# Nanobody mutations at the surface of a DUF4352 protein

The target was a DUF4352 domain-containing protein from Burkholderiales, possibly a single domain of the full protein. Its site consisted of a patch of β-strands and the loops beside them. All structures and changes in binding described here were computed from modelled interfaces, and none was measured.

Target sequence: MALAGLLMVAAPWVVWAQTNPAAAAEQSSSEQGVTVKVSAKSIGVAGSPWEFAVVLDTHSADLSDDLVQSATLTTDDGRTFKPTGWVGAPPGGHHREGVLAFDVPAPRPAAVELRIHRPGESAPRSFRWQL

Starting nanobody: QVQLVESGGGLVQAGGSLRLSCAASGFTGSISIMAWYRQAPGKEREWVAAIIVSDDSTRYADSVKGRFTISRDNAKNTVYLQMNSLKPEDTAVYYCNVLSRESTGKTVQYWGQGTQVTVSA

Folding the sequences together gives this model.
């Protein structure tokens, strides 16, 4: 009878990277001749501004949006926020890009939705992130 | 007291280059976005470029894409605008702009005094 010795192999801890790189994924909405693209650049960190890069493109319209007034951020826990600022191209033209900023206090939500109500559109453009 | 101090403006011939700097100081909170705007004689102030501090991503107005580069020094709260292939149409006062979250939780935009850029034909 031979007893095989048990070798204790200390398994290295497998760190499942719980990375949800919401900031890397661009979302797009193309309606009524206007394309709106949004990327989350810095979201989910308490005490820091939440930032969304926004691009608007059209071949046929004037991009007259006042994005501070037309954008809204909602959270899965029922809170609603307006932008605290816009840094980017002013209203007008066929291409606009810049950054929308929001203050989102604790508690940290599990999901957020950015809604942009473009002038003359009946429904908002909607963009969603899981945190 | 928050201070934004632009430098590096001047007179340059068309096709030339200038580098603008903006030193930001006196902030009680964190800077989130640094940007450049310009105002030409008889025109409204227009946005030129922005850099997002969290990931250093950059955005540009169409009129300057491929010619201008925004960058920052991550240690000094300083933003730069490298302006290449300058045209007479780039003649303007250039303003530094900073979006900051103050320690009070308020988000505030700050403006510098501006620096003149003149591009001769």
């Amino acid at each position: 009878m031979a007893l095989a010795g048990l070798l204790m192999v200390a398994a290295p801890w497998v760190v499942w990277a719980q990375t949800n790189p919401a900031a890397a994924a661009e979302q797009s909405s193309s309606e009524q001749g206007v394309t709106v693209k949004v990327s989350a650049k810095s979201i989910g960190v308490a005490g820091s501004p939440w930032e969304f890069a926004v691009v608007l493109d059209t071949h046929s319209a004037d991009l007259s949006d006042d994005l501070v007034q037309s954008a809204t951020l909602t959270t899965d826990d029922g809170r609603t926020f307006k932008p605290t600022g816009w840094v980017g191209a002013p209203p007008g033209g066929h291409h606009r890009e810049g950054v929308l900023a929001f203050d989102v206090p604790a508690p940290r939500p599990a999901a957020v939705e950015l809604r942009i109500h473009r002038p003359g559109e009946s429904a908002p453009r909607s963009f969603r992130w899981q945190l | 007291q928050v201070q934004l101090v632009e430098s590096g403006g001047g007179l340059v011939q068309a096709g030339g280059s200038l580098r603008l700097s903006c030193a930001a100081s006196g902030f009680t909170g964190s800077i989130s976005i640094m940007a450049w705007y310009r105002q030409a004689p008889g025109k409204e102030r227009e946005w030129v470029a922005a850099i997002i501090v969290s990931d250093d991503s950059t955005r540009y107005a169409d009129s300057v894409k491929g010619r201008f580069t925004i960058s920052r020094d991550n240690a000094k709260n300083t933003v730069y605008l490298q302006m290449n292939s300058l045209k007479p149409e780039d003649t303007a006062v250039y303003y530094c702009n900073v979006l900051s979250r103050e320690s009070t939780g308020k988000t505030v935009q700050y403006w510098g005094q501006g620096t003149q850029v003149t591009v001769s034909a």

In the starting model, the nanobody's I33 and I52 lay against a patch that included the target's V87 and V99, while framework residues W47, D62 and K65 met the region around the target's H95 and E97. CDR3 reached the target's G47–P49 loop and D103. Each mutant was made from the running best and compared with it.

## CDR1 and the surface around target P49

S30L replaced a CDR1 serine that had no stable contact with the target. The mutation was predicted to boost binding. The leucine rested against the target's S48, although the nanobody's T107 lost contact with target T84. A longer, nonpolar side chain probably reached a loop that serine could not, and S30L was carried forward.

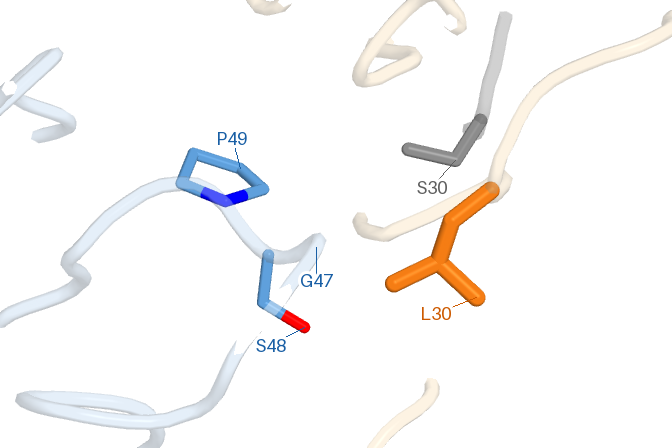
S30L beside target G47, S48 and P49, with the old side chain in gray, the new one in orange and the target's residues in blue. Each close-up shows one of several predicted models, with close polar atoms joined by dashes; the text counts only contacts that most of the models share.

I33R/R101T changed two contact residues. I33 in CDR1 had lain against the target's E51, V87 and V99, and R101 in CDR3 had run along target G47–P49, hydrogen-bonding to the S48 backbone. The mutant ranked far lower, and no reliable binding pose emerged. Placing a charge among valines and shortening the side chain on the loop could each have been costly, but their effects could not be separated.

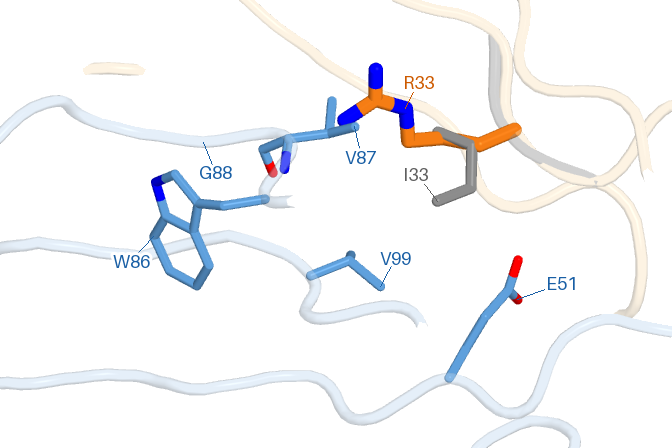
I33R laid onto the earlier design's pose, near target E51, V87 and V99.

In S32A/Q109Y, the CDR1 serine had touched the target's P49 and hydrogen-bonded to its E51, while the CDR3 glutamine had only grazed its V87. The predicted effect was strongly negative, with no dependable placement of the nanobody. Loss of the serine hydroxyl, the bulk of the tyrosine, or both may have been responsible.

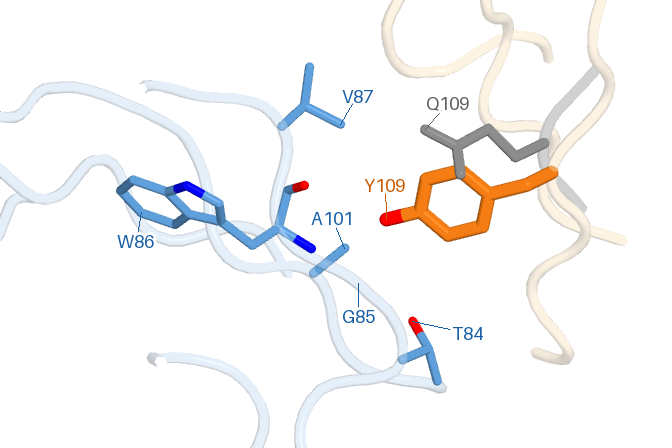
Q109Y with target T84, W86, V87 and A101.

## Around target V87

Q109S shortened that same glutamine at the edge of the target's V87. This mutant was predicted to bind worse. The serine made no consistent contact, the nanobody's L99 settled against V87, and its R59 lost a salt bridge to target E97. The glutamine may have helped seat the nanobody, though the contacts gave no clear explanation.

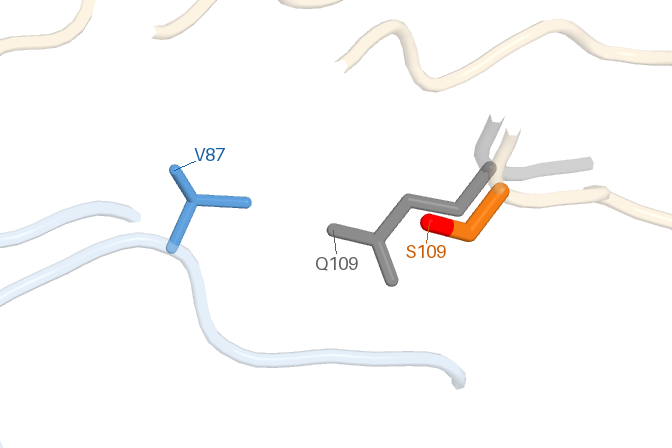
Q109S next to target V87.

A35K put a lysine in place of a CDR1 alanine that had lightly touched the target's V87. It was expected to reduce affinity sharply, and the complex could not be modelled with confidence. A long, charged side chain probably found neither room nor a counter-charge beside the valine.

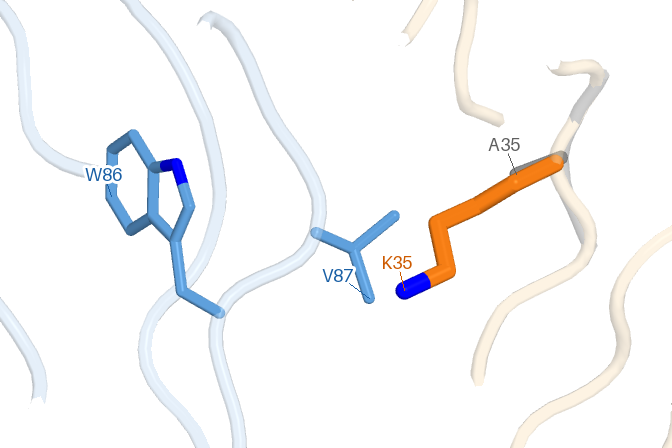
A35K superimposed on the earlier design's pose, with target W86 and V87.

L99S exchanged a CDR3 leucine, in marginal contact with the target's P49, V87 and A101, for a small polar residue. The mutant ranked much lower and had no convincing pose. The leucine may have sheltered this nonpolar patch or supported the shape of CDR3, roles that light contacts can understate.

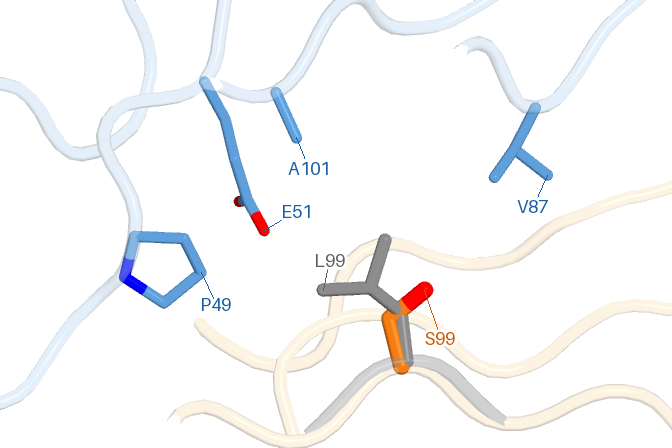
L99S on the earlier design's pose, among target P49, E51, V87 and A101.

## The loops bearing target K41, S48 and D103

D55N neutralized a CDR2 aspartate that had formed a salt bridge with the target's K41. The mutation was predicted to diminish binding greatly, and it left the pose uncertain. Because asparagine is close to aspartate in size and shape, the missing negative charge was the likeliest cause.

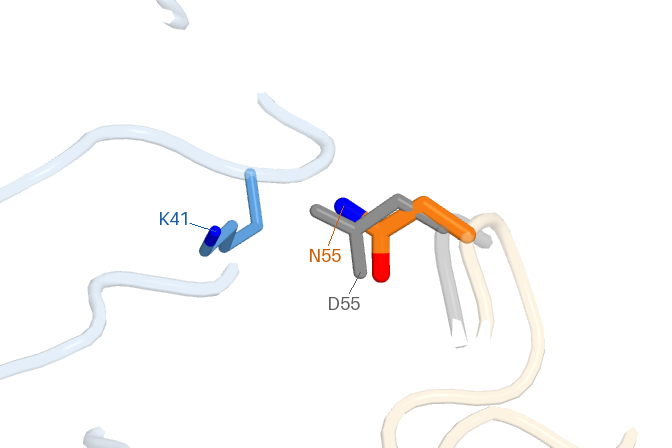
D55N laid onto the earlier design's pose, beside target K41.

L30T returned to the CDR1 leucine resting on the target's S48. The predicted effect was negative. Threonine only skimmed target G47, S48 and P49. Like the original serine, it was probably too short and polar to lie against the loop as leucine did.

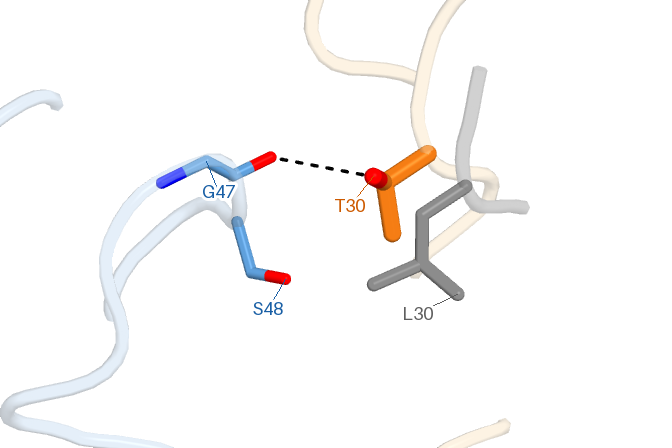
L30T with target G47 and S48.

G105D added an acidic side chain to a CDR3 glycine that had just reached the target's D103. The mutant was predicted to bind far worse, and no trustworthy pose was found. Repulsion between the two aspartates was a plausible reason, as was the loss of a backbone conformation that glycine adopts easily.

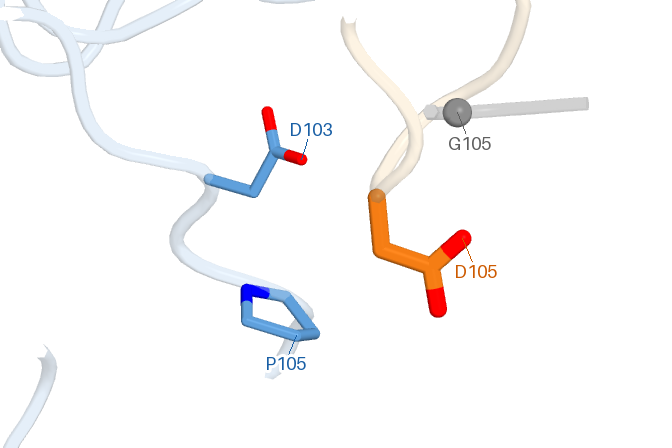
G105D placed on the earlier design's pose, near target D103 and P105.

T107Q lengthened a CDR3 threonine that had hydrogen-bonded to the target's D103 through both backbone and side chain. It was expected to reduce affinity substantially. The new contacts could not be assigned reliably, but glutamine carries its polar group farther from the backbone and probably could not reproduce that close arrangement.

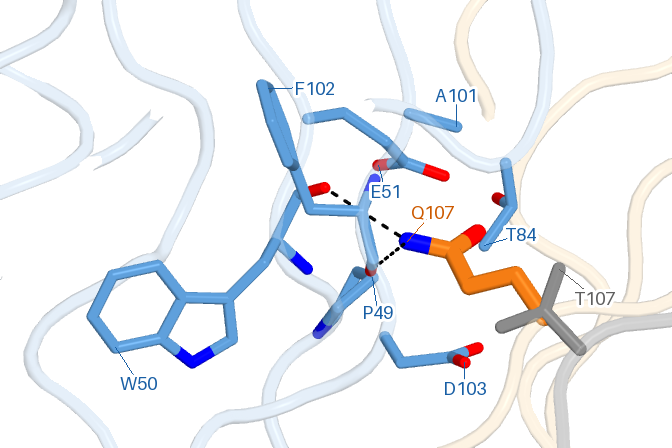
T107Q amid target P49, T84, A101 and D103.

S57T added a methyl group to a CDR2 serine in faint contact with the target's K41. The mutant ranked lower. The threonine both touched K41 and hydrogen-bonded to it, while the nanobody's R59 lost its proximity to that like charge and also its salt bridge with target E97. The local gains may have been outweighed by rearrangement nearby, but the contacts alone did not explain the result.

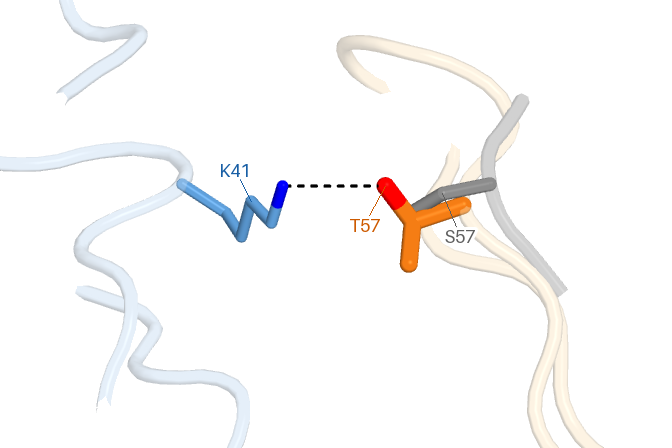
S57T beside target K41.

## Target E51 and the K41–V45 stretch

S32R placed an arginine where the CDR1 serine had met the target's P49 and hydrogen-bonded to its E51. The predicted effect was large and negative, with no well-defined complex. Although arginine can pair with glutamate, this position probably lacked the space for it.

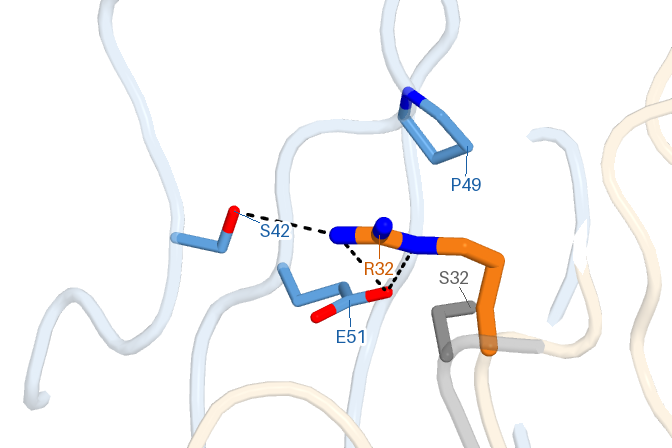
S32R with target S42, P49 and E51.

S54Y/E102R altered a CDR2 serine that had brushed the target's K41 and S42, along with a CDR3 glutamate that had no lasting target contact. The pair was predicted to boost binding strongly. Y54 lay across target K41, S42 and V45, whereas R102 still made no stable contact. Elsewhere in the nanobody, D55 pressed against target K41 and K106 gained a salt bridge to target D103, while R59 lost its bridge to target E97 and R101 let go of target S48.

The aromatic ring plausibly helped by covering V45 and the aliphatic part of K41. Reversing the charge at nanobody position 102 could also have helped indirectly, so the gain belonged to the pair. Both mutations joined S30L in the running best.

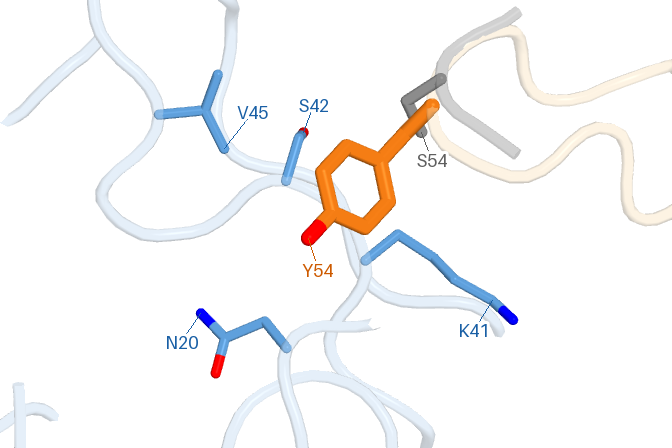
S54Y with target N20, K41, S42 and V45.

S32L gave a nonpolar side chain to the CDR1 position that still touched the target's P49 and hydrogen-bonded to its E51. This mutant ranked far lower and could not be placed with confidence. Every replacement tried here, including the alanine in a double mutant, had fared badly, consistent with a need for a small residue bearing a hydroxyl.

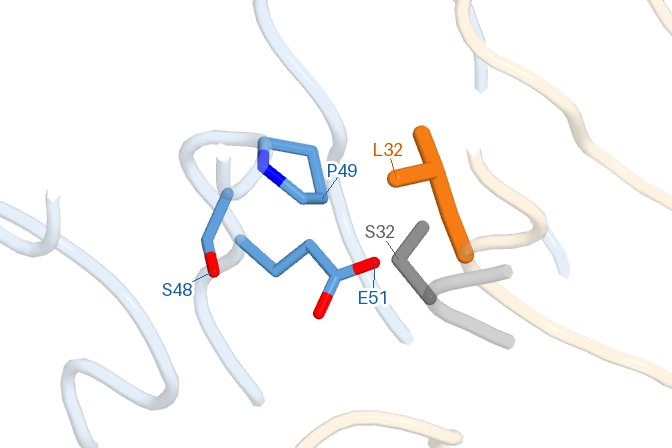
S32L near target S48, P49 and E51.

I33F swapped the CDR1 isoleucine lying on the target's E51, V87 and V99 for an aromatic residue. It was predicted to diminish binding severely, and no credible pose resulted. Since phenylalanine is also hydrophobic, shape probably mattered: the ring, like the earlier arginine, may have been too large for the space.

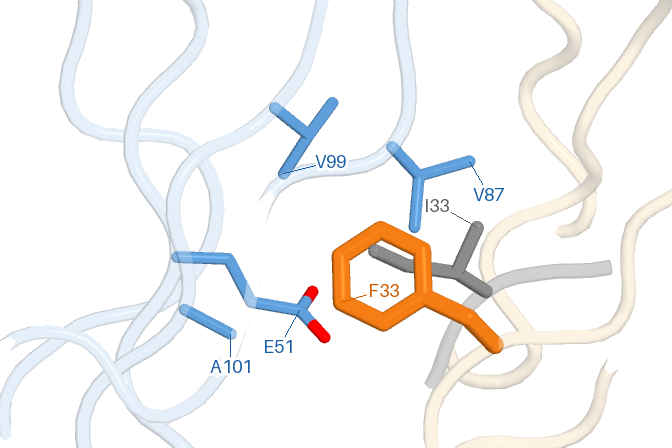
I33F among target E51, V87, V99 and A101.

Y54R replaced the CDR2 tyrosine spanning the target's K41, S42 and V45. The mutant was predicted to bind worse. Arginine kept only the S42 contact. The nanobody also lost the close packing of D55 on target K41, a backbone hydrogen bond from Y60 to target E97, and the K106 salt bridge to target D103. A flexible cation probably suited the surroundings of a lysine less well than a ring did. With R102 unchanged, the result supported a contribution from the tyrosine itself.

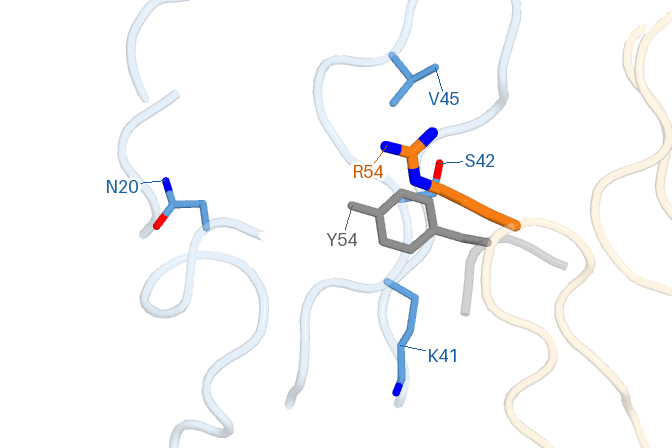
Y54R with target N20, K41, S42 and V45.

## Between the target's S48 loop and E97 strand

L30E/A50G changed the CDR1 leucine, which now lay against the target's G47 and S48, and a CDR2 alanine at the fringe of its V87. The pair was expected to reduce affinity markedly, and the pose was unresolved. Glutamate may have been a poor substitute for a nonpolar contact, or glycine may have loosened the base of CDR2. Neither mutation was tested alone.

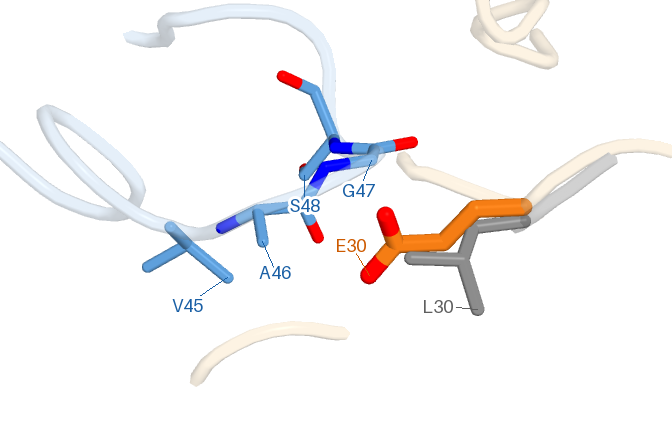
L30E overlaid on the earlier design's pose, beside target V45, A46, G47 and S48.

R59Y replaced a CDR2 arginine that had leaned on the target's E97 while sitting close to the positive charge of its K41. The mutation was expected to enhance affinity. The tyrosine kept contact with E97 and extended to target A53 and V99, although the nanobody's K106 lost its salt bridge to target D103. The arginine no longer had a salt bridge to E97 in the running best, so a neutral ring probably sacrificed little while easing repulsion and covering more nonpolar surface. R59Y was kept.

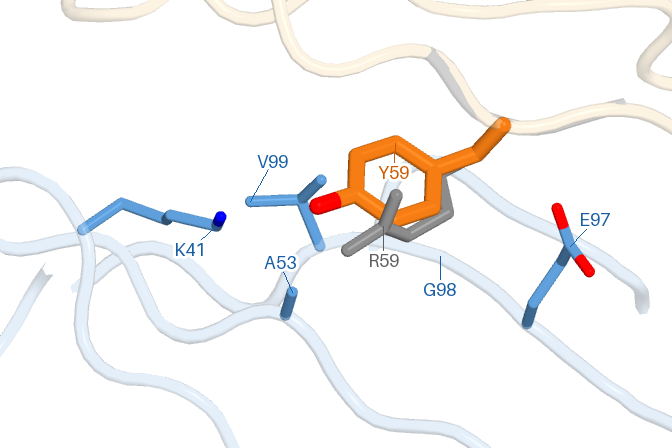
R59Y with target K41, A53, E97 and V99.

## The whole interface

The best design overall was S30L/S54Y/R59Y/E102R. It ranked far higher than the starting nanobody, and its interface was predicted with confidence.

Final nanobody: QVQLVESGGGLVQAGGSLRLSCAASGFTGLISIMAWYRQAPGKEREWVAAIIVYDDSTYYADSVKGRFTISRDNAKNTVYLQMNSLKPEDTAVYYCNVLSRRSTGKTVQYWGQGTQVTVSA

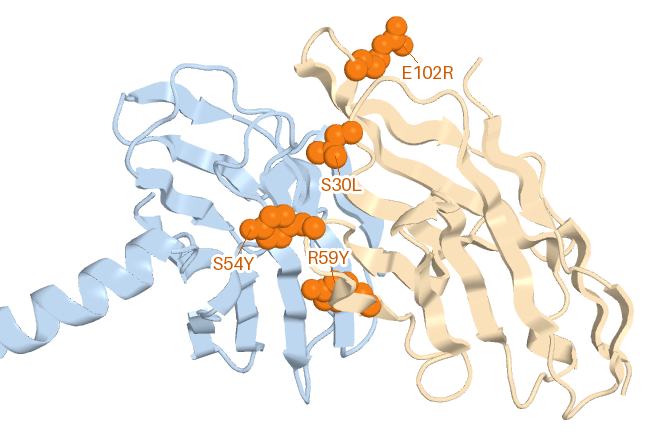
The final complex, with the target in pale blue, the nanobody in pale orange and the side chains that differ from the start as orange spheres.

The predictions favored closely fitting aliphatic side chains over the target's V87 and V99, supplied by the nanobody's I33, I52 and L99. Around that centre they favored broader, uncharged contacts: leucine at nanobody position 30 against target S48, tyrosine at 54 across target K41, S42 and V45, and tyrosine at 59 over target A53, E97 and V99. The separate value of the nanobody's R102 remained unknown.

The preferred polar contacts were short and specific, with S32 bonding to target E51, a negatively charged D55 pairing with target K41, and T107 holding target D103. The nanobody's R101 lay along the target's G47–P49 loop but was never mutated alone. Framework residues W47, Y60, D62 and K65 completed the interface and were not varied.

The predictions argued against extra bulk at nanobody positions 32, 33, 35 and 107, and against small polar replacements at 30, 99 and 109. They also disfavored positive charge at 54 or 59, near the target's K41, and an aspartate at 105, near its D103. Even lightly contacting residues such as the nanobody's A35, S57 and G105 ranked higher than the replacements tried for them.